# A nanobody against dephospho-CoA kinase

Our target was dephospho-CoA kinase, the enzyme that completes coenzyme A synthesis, from a Bacteroidota bacterium. The site was mostly helical, with some strand and loop, and mixed charged residues with hydrophobic patches.

Target sequence: MLRIAITGNIGTGKSTVCKVFESLGINVYYADTEARKFYRNKDVIMAVKQLFGAEVFNKDDILNASALASLVFGNPDKLQQLNAIIHPLVLDDFLQWADQQPEAKYILYESALLFESGFYKHFDKNILVTAPASLAKSRVISRDGLSEEEFDARKSRQIPQNELIIKADIILENDEKVPLIPRILEVHQGFNSL

Starting nanobody: QVQLQESGGGLVQAGGSLRLSCAASGNIFSYNRVGWYRQAPGKEREFVAGIYNDGRTNYADSVKGRFTISRDNAKNTVYLQMNSLKPEDTAVYYCAVREISVYSGDGIYLYWGQGTQVTVSS

Backbone model:
């Protein structure tokens, strides 16, 4: 079973690409979504409170994600401390999830920080979803309602797209000009024939 | 997860006003932001206005100065006051709460209400 990672900078539409793969019967692990459950773990809550203060949780020990984001995004040392707690849990959870996917020819792992985190080393192939910078920005502001400040903060945590293109094995252009689905089908057929 | 119910939609003439309400079954202000989105027939859903848990607001350019988002913490409710309505504002309006993932830095998730129809006649 091939382990395929998919990444892309903010606003490139990597989740949309993943939904197309899901419609083809491919199982996708969404790292951001799955990581949320670890903030309900007592040992994680304790460790995060020690590093960042108890106020990042409410009285019921539910994470205030906005408060934690404000502390870590834009501060590389704090983000690295948080990642040292969360990344090992995500890797273990993904490997257990992958073991539950018998008979699959390949599976997808979706993450915005695949190369930045070093996680790419755990995968057989890496897919990069790209888009023109202005289109990516327009998508997240008008569709998702991000402020320009929120977009800039998130983009600053990612390796520039022109550098990611050199690192990735497969490029999927999501520019709304060239049909994306035929390219995804081509990639899908390539993995299924192995 | 919280369940959201929009109300206050209807038919109004151009230049008129409507006030939409978004009521929730759980604590709506435990989420990062509560927002209003709209979808006209044959078009993509678009952001209209948002109110953060710290009280900050943001608006789409197309509605800035005409629409006002507000909240009532005691009633667990968010409002959208829509003034100077135009036929172009005709859409289904959705309330949504927003969560942020802190794992990858760009995980933003929306949980949607059922929508309320707003129709602005010329």
């Amino acid at each position: 079973m091939l382990r395929i990672a998919i990444t892309g900078n903010i606003g490139t539409g990597k989740s949309t690409v993943c939904k197309v793969f899901e419609s083809l019967g491919i199982n996708v692990y969404y790292a951001d979504t799955e990581a949320r459950k670890f903030y309900r773990n007592k040992d994680v809550i304790m460790a995060v409170k020690q590093l960042f203060g108890a106020e990042v949780f409410n009285k019921d020990d539910i994470l205030n994600a906005s408060a934690l984001a404000s502390l870590v995004f834009g501060n590389p040392d704090k983000l690295q401390q948080l990642n040292a707690i969360i990344h090992p849990l995500v890797l273990d959870d993904f490997l257990q999830w992958a073991d539950q996917q018998p008979e699959a020819k390949y599976i997808l792992y979706e993450s915005a920080l695949l190369f930045e985190s070093g996680f790419y080393k755990h995968f057989d192939k890496n897919i990069l979803v790209t888009a023109p910078a202005s289109l990516a920005k327009s998508r997240v502001i008008s569709r998702d309602g991000l402020s320009e400040e929120e977009f800039d903060a998130r983009k600053s945590r990612q390796i520039p797209q022109n550098e990611l293109i050199i690192k990735a094995d497969i490029i999927l252009e999501n520019d709304e000009k060239v049909p994306l689905i035929p390219r995804i089908l081509e990639v899908h057929q390539g993995f299924n024939s192995l | 997860q919280v369940q959201l119910q929009e109300s206050g939609g209807g038919l109004v003439q151009a230049g008129g006003s409507l006030r939409l309400s978004c009521a929730a079954s759980g604590n709506i202000f435990s989420y990062n932001r509560v927002g209003w989105y709209r979808q006209a027939p044959g078009k993509e859903r678009e952001f209209v206005a948002g109110i953060y848990n710290d009280g900050r607001t943001n608006y789409a350019d197309s509605v800035k100065g005409r629409f006002t988002i507000s909240r009532d913490n005691a009633k667990n409710t968010v409002y959208l006051q829509m003034n100077s309505l135009k036929p172009e504002d005709t859409a289904v309006y959705y309330c949504a709460v927003r969560e942020i993932s802190v794992y990858s830095g760009d995980g933003i998730y929306l949980y949607w209400g059922q929508g309320t129809q707003v129709t602005v006649s010329s």

Every structure and outcome here was predicted by computer, not measured. Residues are numbered sequentially along each chain, not by an antibody scheme. Each variant was compared with its parent, the best design up to that point.

## R33V/Y103K/D106H

We began with R33V/Y103K/D106H, and predicted affinity fell sharply. In the parent, R33 of CDR1 hydrogen-bonded to the target backbone at D144 and G145. In CDR3, Y103 sat in a largely hydrophobic pocket and D106 paired with target K14. The variant could not be placed reliably. Burying a lysine may have been costly, but no mutation was isolated.

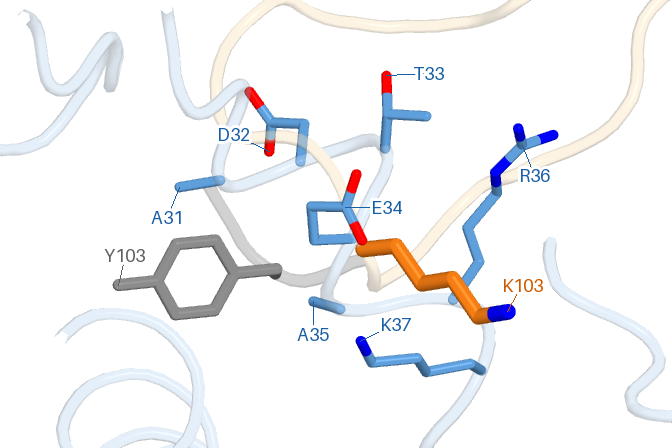
Y103K laid onto the parent's pose near target A31 to K37, with the old side chain gray, the new one orange and target residues blue. Each close-up shows one of several predicted models, with close polar atoms joined by dashes; only those that persist from model to model count as bonds in the text.

## D106I

With D106I, computed binding went up. The aspartate had formed a salt bridge with target K14, but lay close to the like-charged D32. Isoleucine nestled against target I10, A112, L113 and Q158, while its backbone hydrogen-bonded to R154. Better packing and less repulsion probably outweighed the lost bridge in this setting. This variant became the parent.

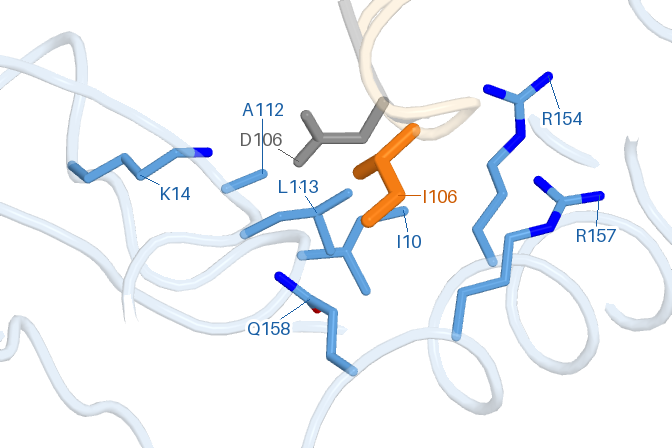
D106I among target I10, K14, A112, L113, R154 and Q158.

## Y103L

Predicted affinity fell with Y103L. Leucine kept contact with target A31, D32 and A35, but lost the tyrosine's reach to I86, H87 and V90 and its hydrogen bond to target Y109. The pocket apparently suited a long aromatic side chain with a polar tip.

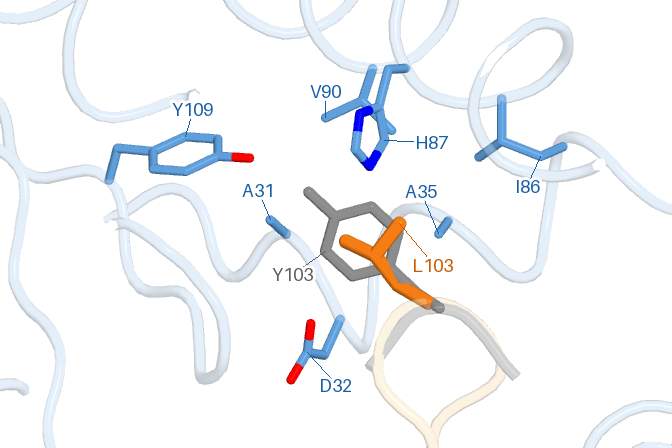
Y103L with target A31, D32, A35, I86, H87, V90 and Y109.

## N58R

N58R, in CDR2, sent computed binding up. Asparagine had hydrogen-bonded to the backbone of target G145. Arginine bonded to both G145 and L146 and rested against S147, so its length and extra donors seemed to suit this loop. It was carried forward with I106.

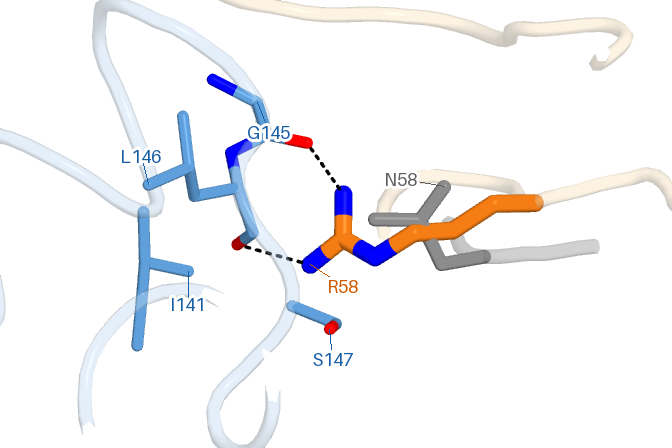
N58R beside target I141, G145, L146 and S147.

## N53Y

For N53Y, also in CDR2, predicted affinity fell. Asparagine had only grazed target S66, and tyrosine packed against it. Elsewhere, however, binder Y109 and Y111 lost their hydrogen bonds to target T33 and R36, respectively. The larger ring may have shifted the overall fit.

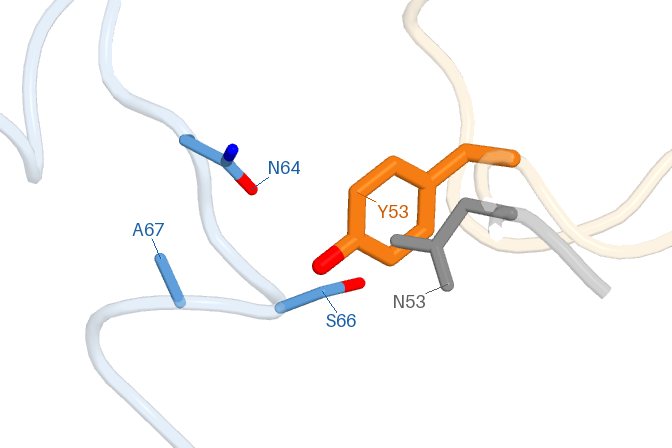
N53Y near target N64, S66 and A67.

## N32R/R58F/I106F

Computed binding went far down with N32R/R58F/I106F. Binder R32 found no lasting partner, and F106 touched the same residues as isoleucine had. F58 stayed against target S147 but could not donate arginine's hydrogen bonds to G145 and L146. That loss plausibly contributed, though the three effects could not be separated.

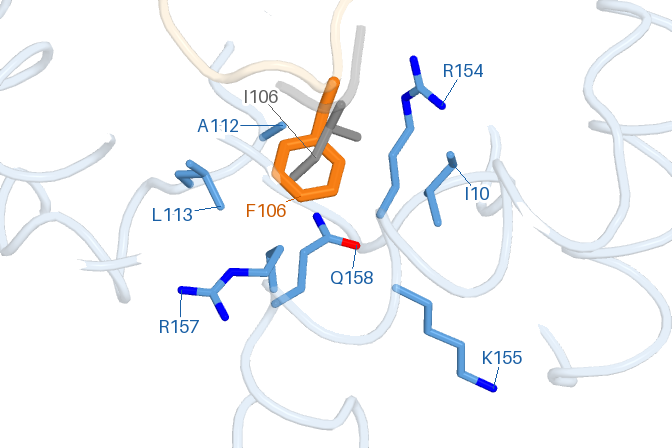
I106F among target I10, A112, L113, R154 and Q158.

## N32D

N32D left predicted affinity essentially unchanged. Both side chains at this CDR1 position merely brushed target S66, so there was probably little to gain or lose. The parent stayed.

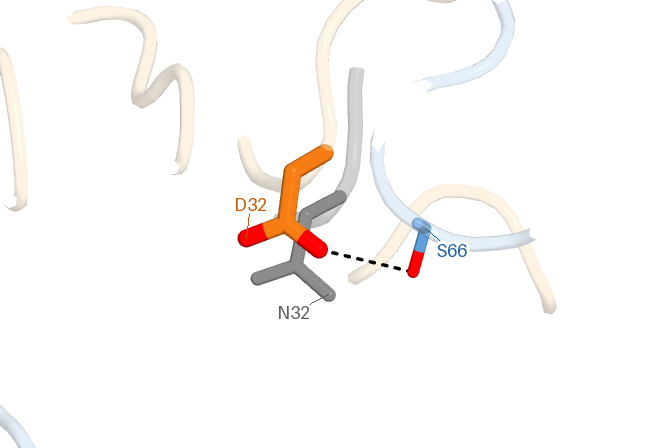
N32D beside target S66.

## R33M/R58N/I106D

When R33M/R58N/I106D was tried, computed binding went down. Methionine gave up R33's hydrogen bonds to target D144 and G145, and N58 no longer bonded to L146. D106 regained target K14, but faced D32 again and lost packing against L113, R154 and Q158. Undoing both earlier gains could well explain the decline.

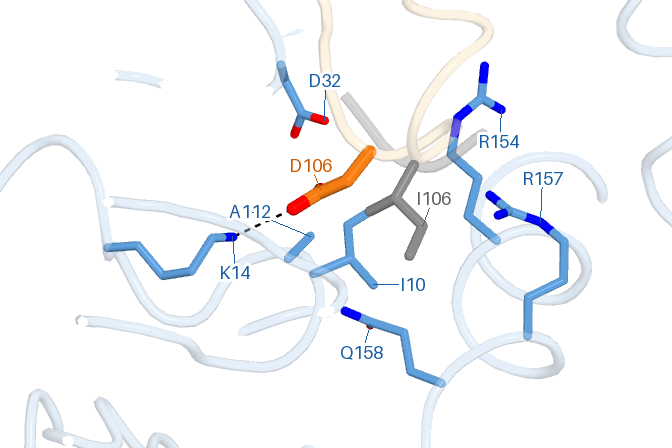
I106D with target I10, K14, D32, A112, R154 and Q158.

## S104N

Predicted affinity held steady with S104N. Asparagine stayed against target L113 but lost serine's hydrogen bonds to target D32. Binder Y109 picked up a bond to that aspartate, perhaps compensating. The mutation was not kept.

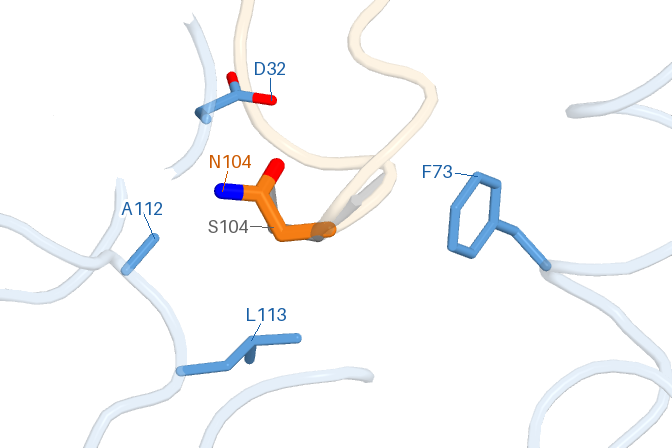
S104N near target D32, F73, A112 and L113.

## R33T/R58Q/I106S

R33T/R58Q/I106S brought a steep fall in predicted affinity. It removed both arginines that held the target backbone from D144 to L146, along with the isoleucine against I10, A112 and L113. No dependable bound structure emerged, so the new contacts were unknown.

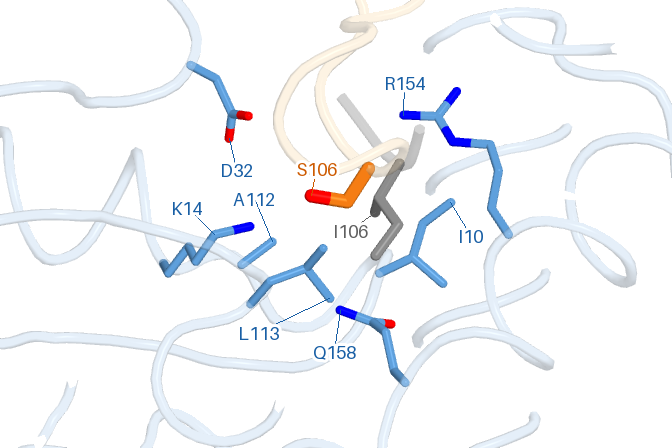
I106S with target I10, K14, D32, A112 and L113.

## Y52F/R98Y/V102I

With Y52F/R98Y/V102I, computed binding went down a long way. Target E150 lost both its hydrogen bond from binder Y52 and its salt bridge with R98, as the new Y98 engaged target D144 instead. I102 remained on the hydrophobic patch around target Y39 and L68. Stripping E150 of its polar partners was a likely cost, although none of these mutations was tested alone.

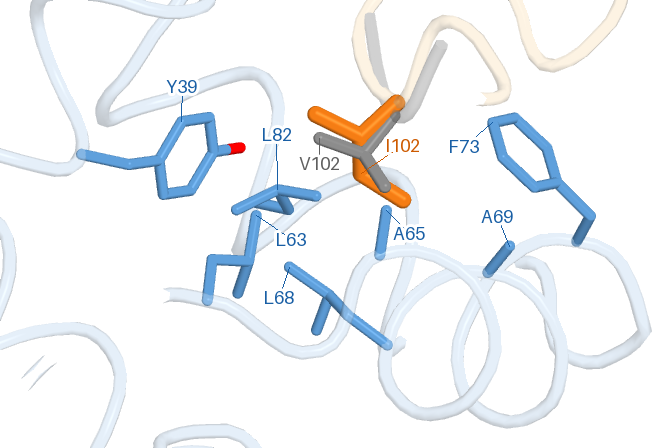
V102I among target Y39, L63, A65, L68 and A69.

## R33M/R58N/G107P

R33M/R58N/G107P made no appreciable difference to predicted affinity. The two arginine replacements shed hydrogen bonds to the target's D144 to L146 stretch, and proline only skimmed target R154. New bonds from binder R98, Y103 and G105 may have compensated, but the contacts did not clearly explain the tie. The parent was retained.

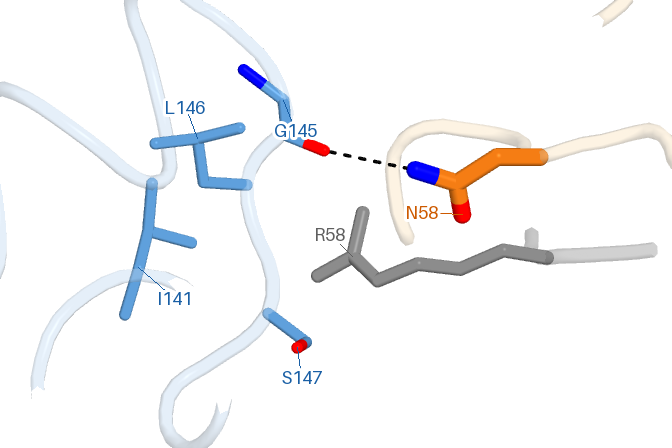
R58N beside target I141, G145, L146 and S147.

## S101T

Computed binding stayed level with S101T. Threonine lost serine's hydrogen bond to target D32, but still leaned on that residue and also reached R36. It looked like an even trade, and was not carried forward.

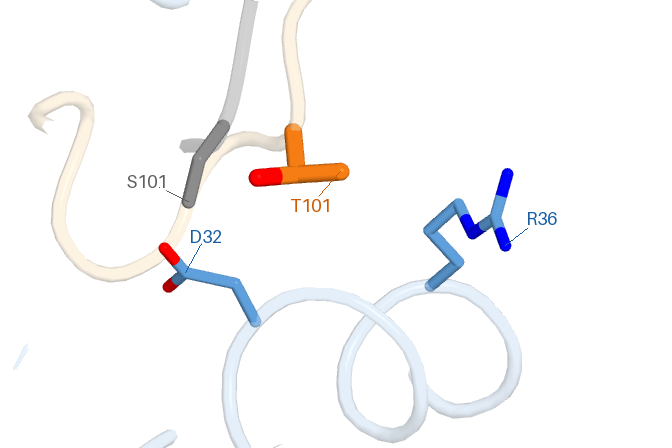
S101T with target D32 and R36.

## S104F

After S104F, predicted affinity fell heavily. Serine's side chain had hydrogen-bonded to target D32 and touched L113. Phenylalanine lost both interactions and pushed in against target A31, D32, H87, V90 and F119. Most of those also lined the pocket for binder Y103, so crowding was a reasonable guess.

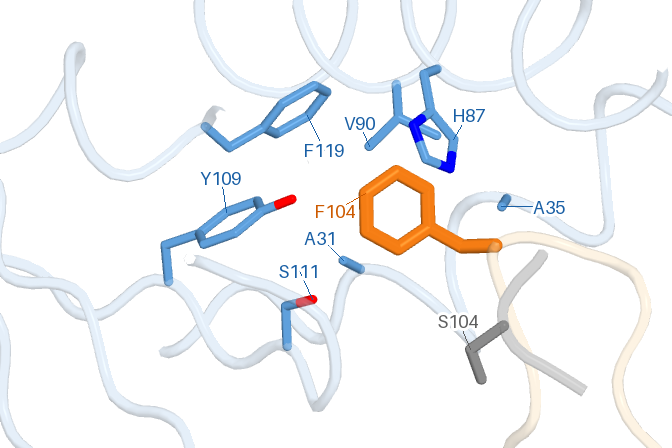
S104F, with the parent laid onto the new pose, near target A31, H87, V90 and F119.

## N32D/I106D/G107I

Predicted affinity rose with N32D/I106D/G107I. Binder D32 hydrogen-bonded to target S66, and D106 exchanged much of isoleucine's packing for the salt bridge with target K14. Where glycine had made hardly any contact, I107 lay against target D144 and R154. Its neighbours changed partners too, binder I108 moving to target D32 and binder Y109 to target D144.

Because N32D alone had been neutral, and isoleucine had earlier beaten aspartate at 106, G107I was a tempting explanation. It was never tested alone, however, so the gain belonged to the combination. All three mutations were kept.

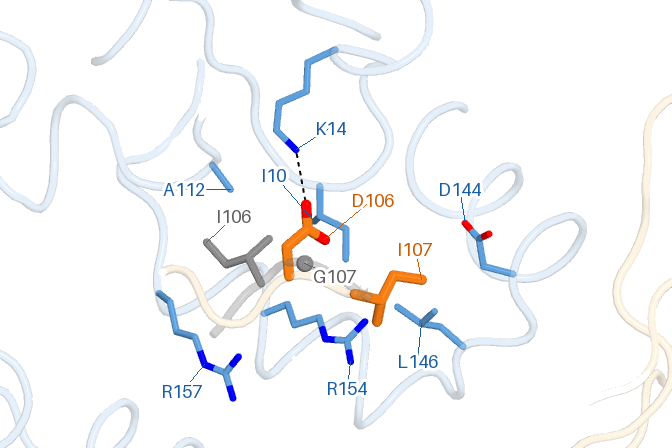
I106D/G107I among target I10, K14, A112, D144 and R154.

## The final design and what this target wants

That variant was the best overall. It differed from the start by N32D/N58R/G107I, and its predicted affinity was far higher.

Final nanobody: QVQLQESGGGLVQAGGSLRLSCAASGNIFSYDRVGWYRQAPGKEREFVAGIYNDGRTRYADSVKGRFTISRDNAKNTVYLQMNSLKPEDTAVYYCAVREISVYSGDIIYLYWGQGTQVTVSS

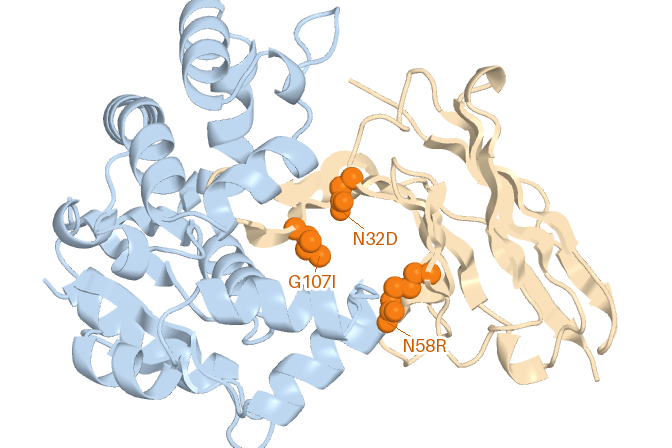
The final complex, with the target pale blue, the binder pale orange and the side chains of N32D/N58R/G107I as orange spheres.

The predictions favored an interface built around CDR3. Binder V102 covered the hydrophobic patch at target Y39 and L68, and tyrosine suited position 103, reaching target H87, V90 and Y109. Modest polar side chains fitted binder positions 101 and 104. Position 106 depended on context: isoleucine did better beside G107, while aspartate served alongside I107 in the best design.

Outside that core, the predictions favored arginine at binder position 58, donating hydrogen bonds to the target's G145 loop. The best design also kept R33 on that loop, and Y52 and R98 on target E150.

The changes to avoid, by these predictions, were leucine at binder position 103, bulky aromatics at 53 or 104, and combinations that left target E150 without its polar partners. Replacing the arginines at 33 or 58 was risky too, tolerated only in the variant that also carried P107.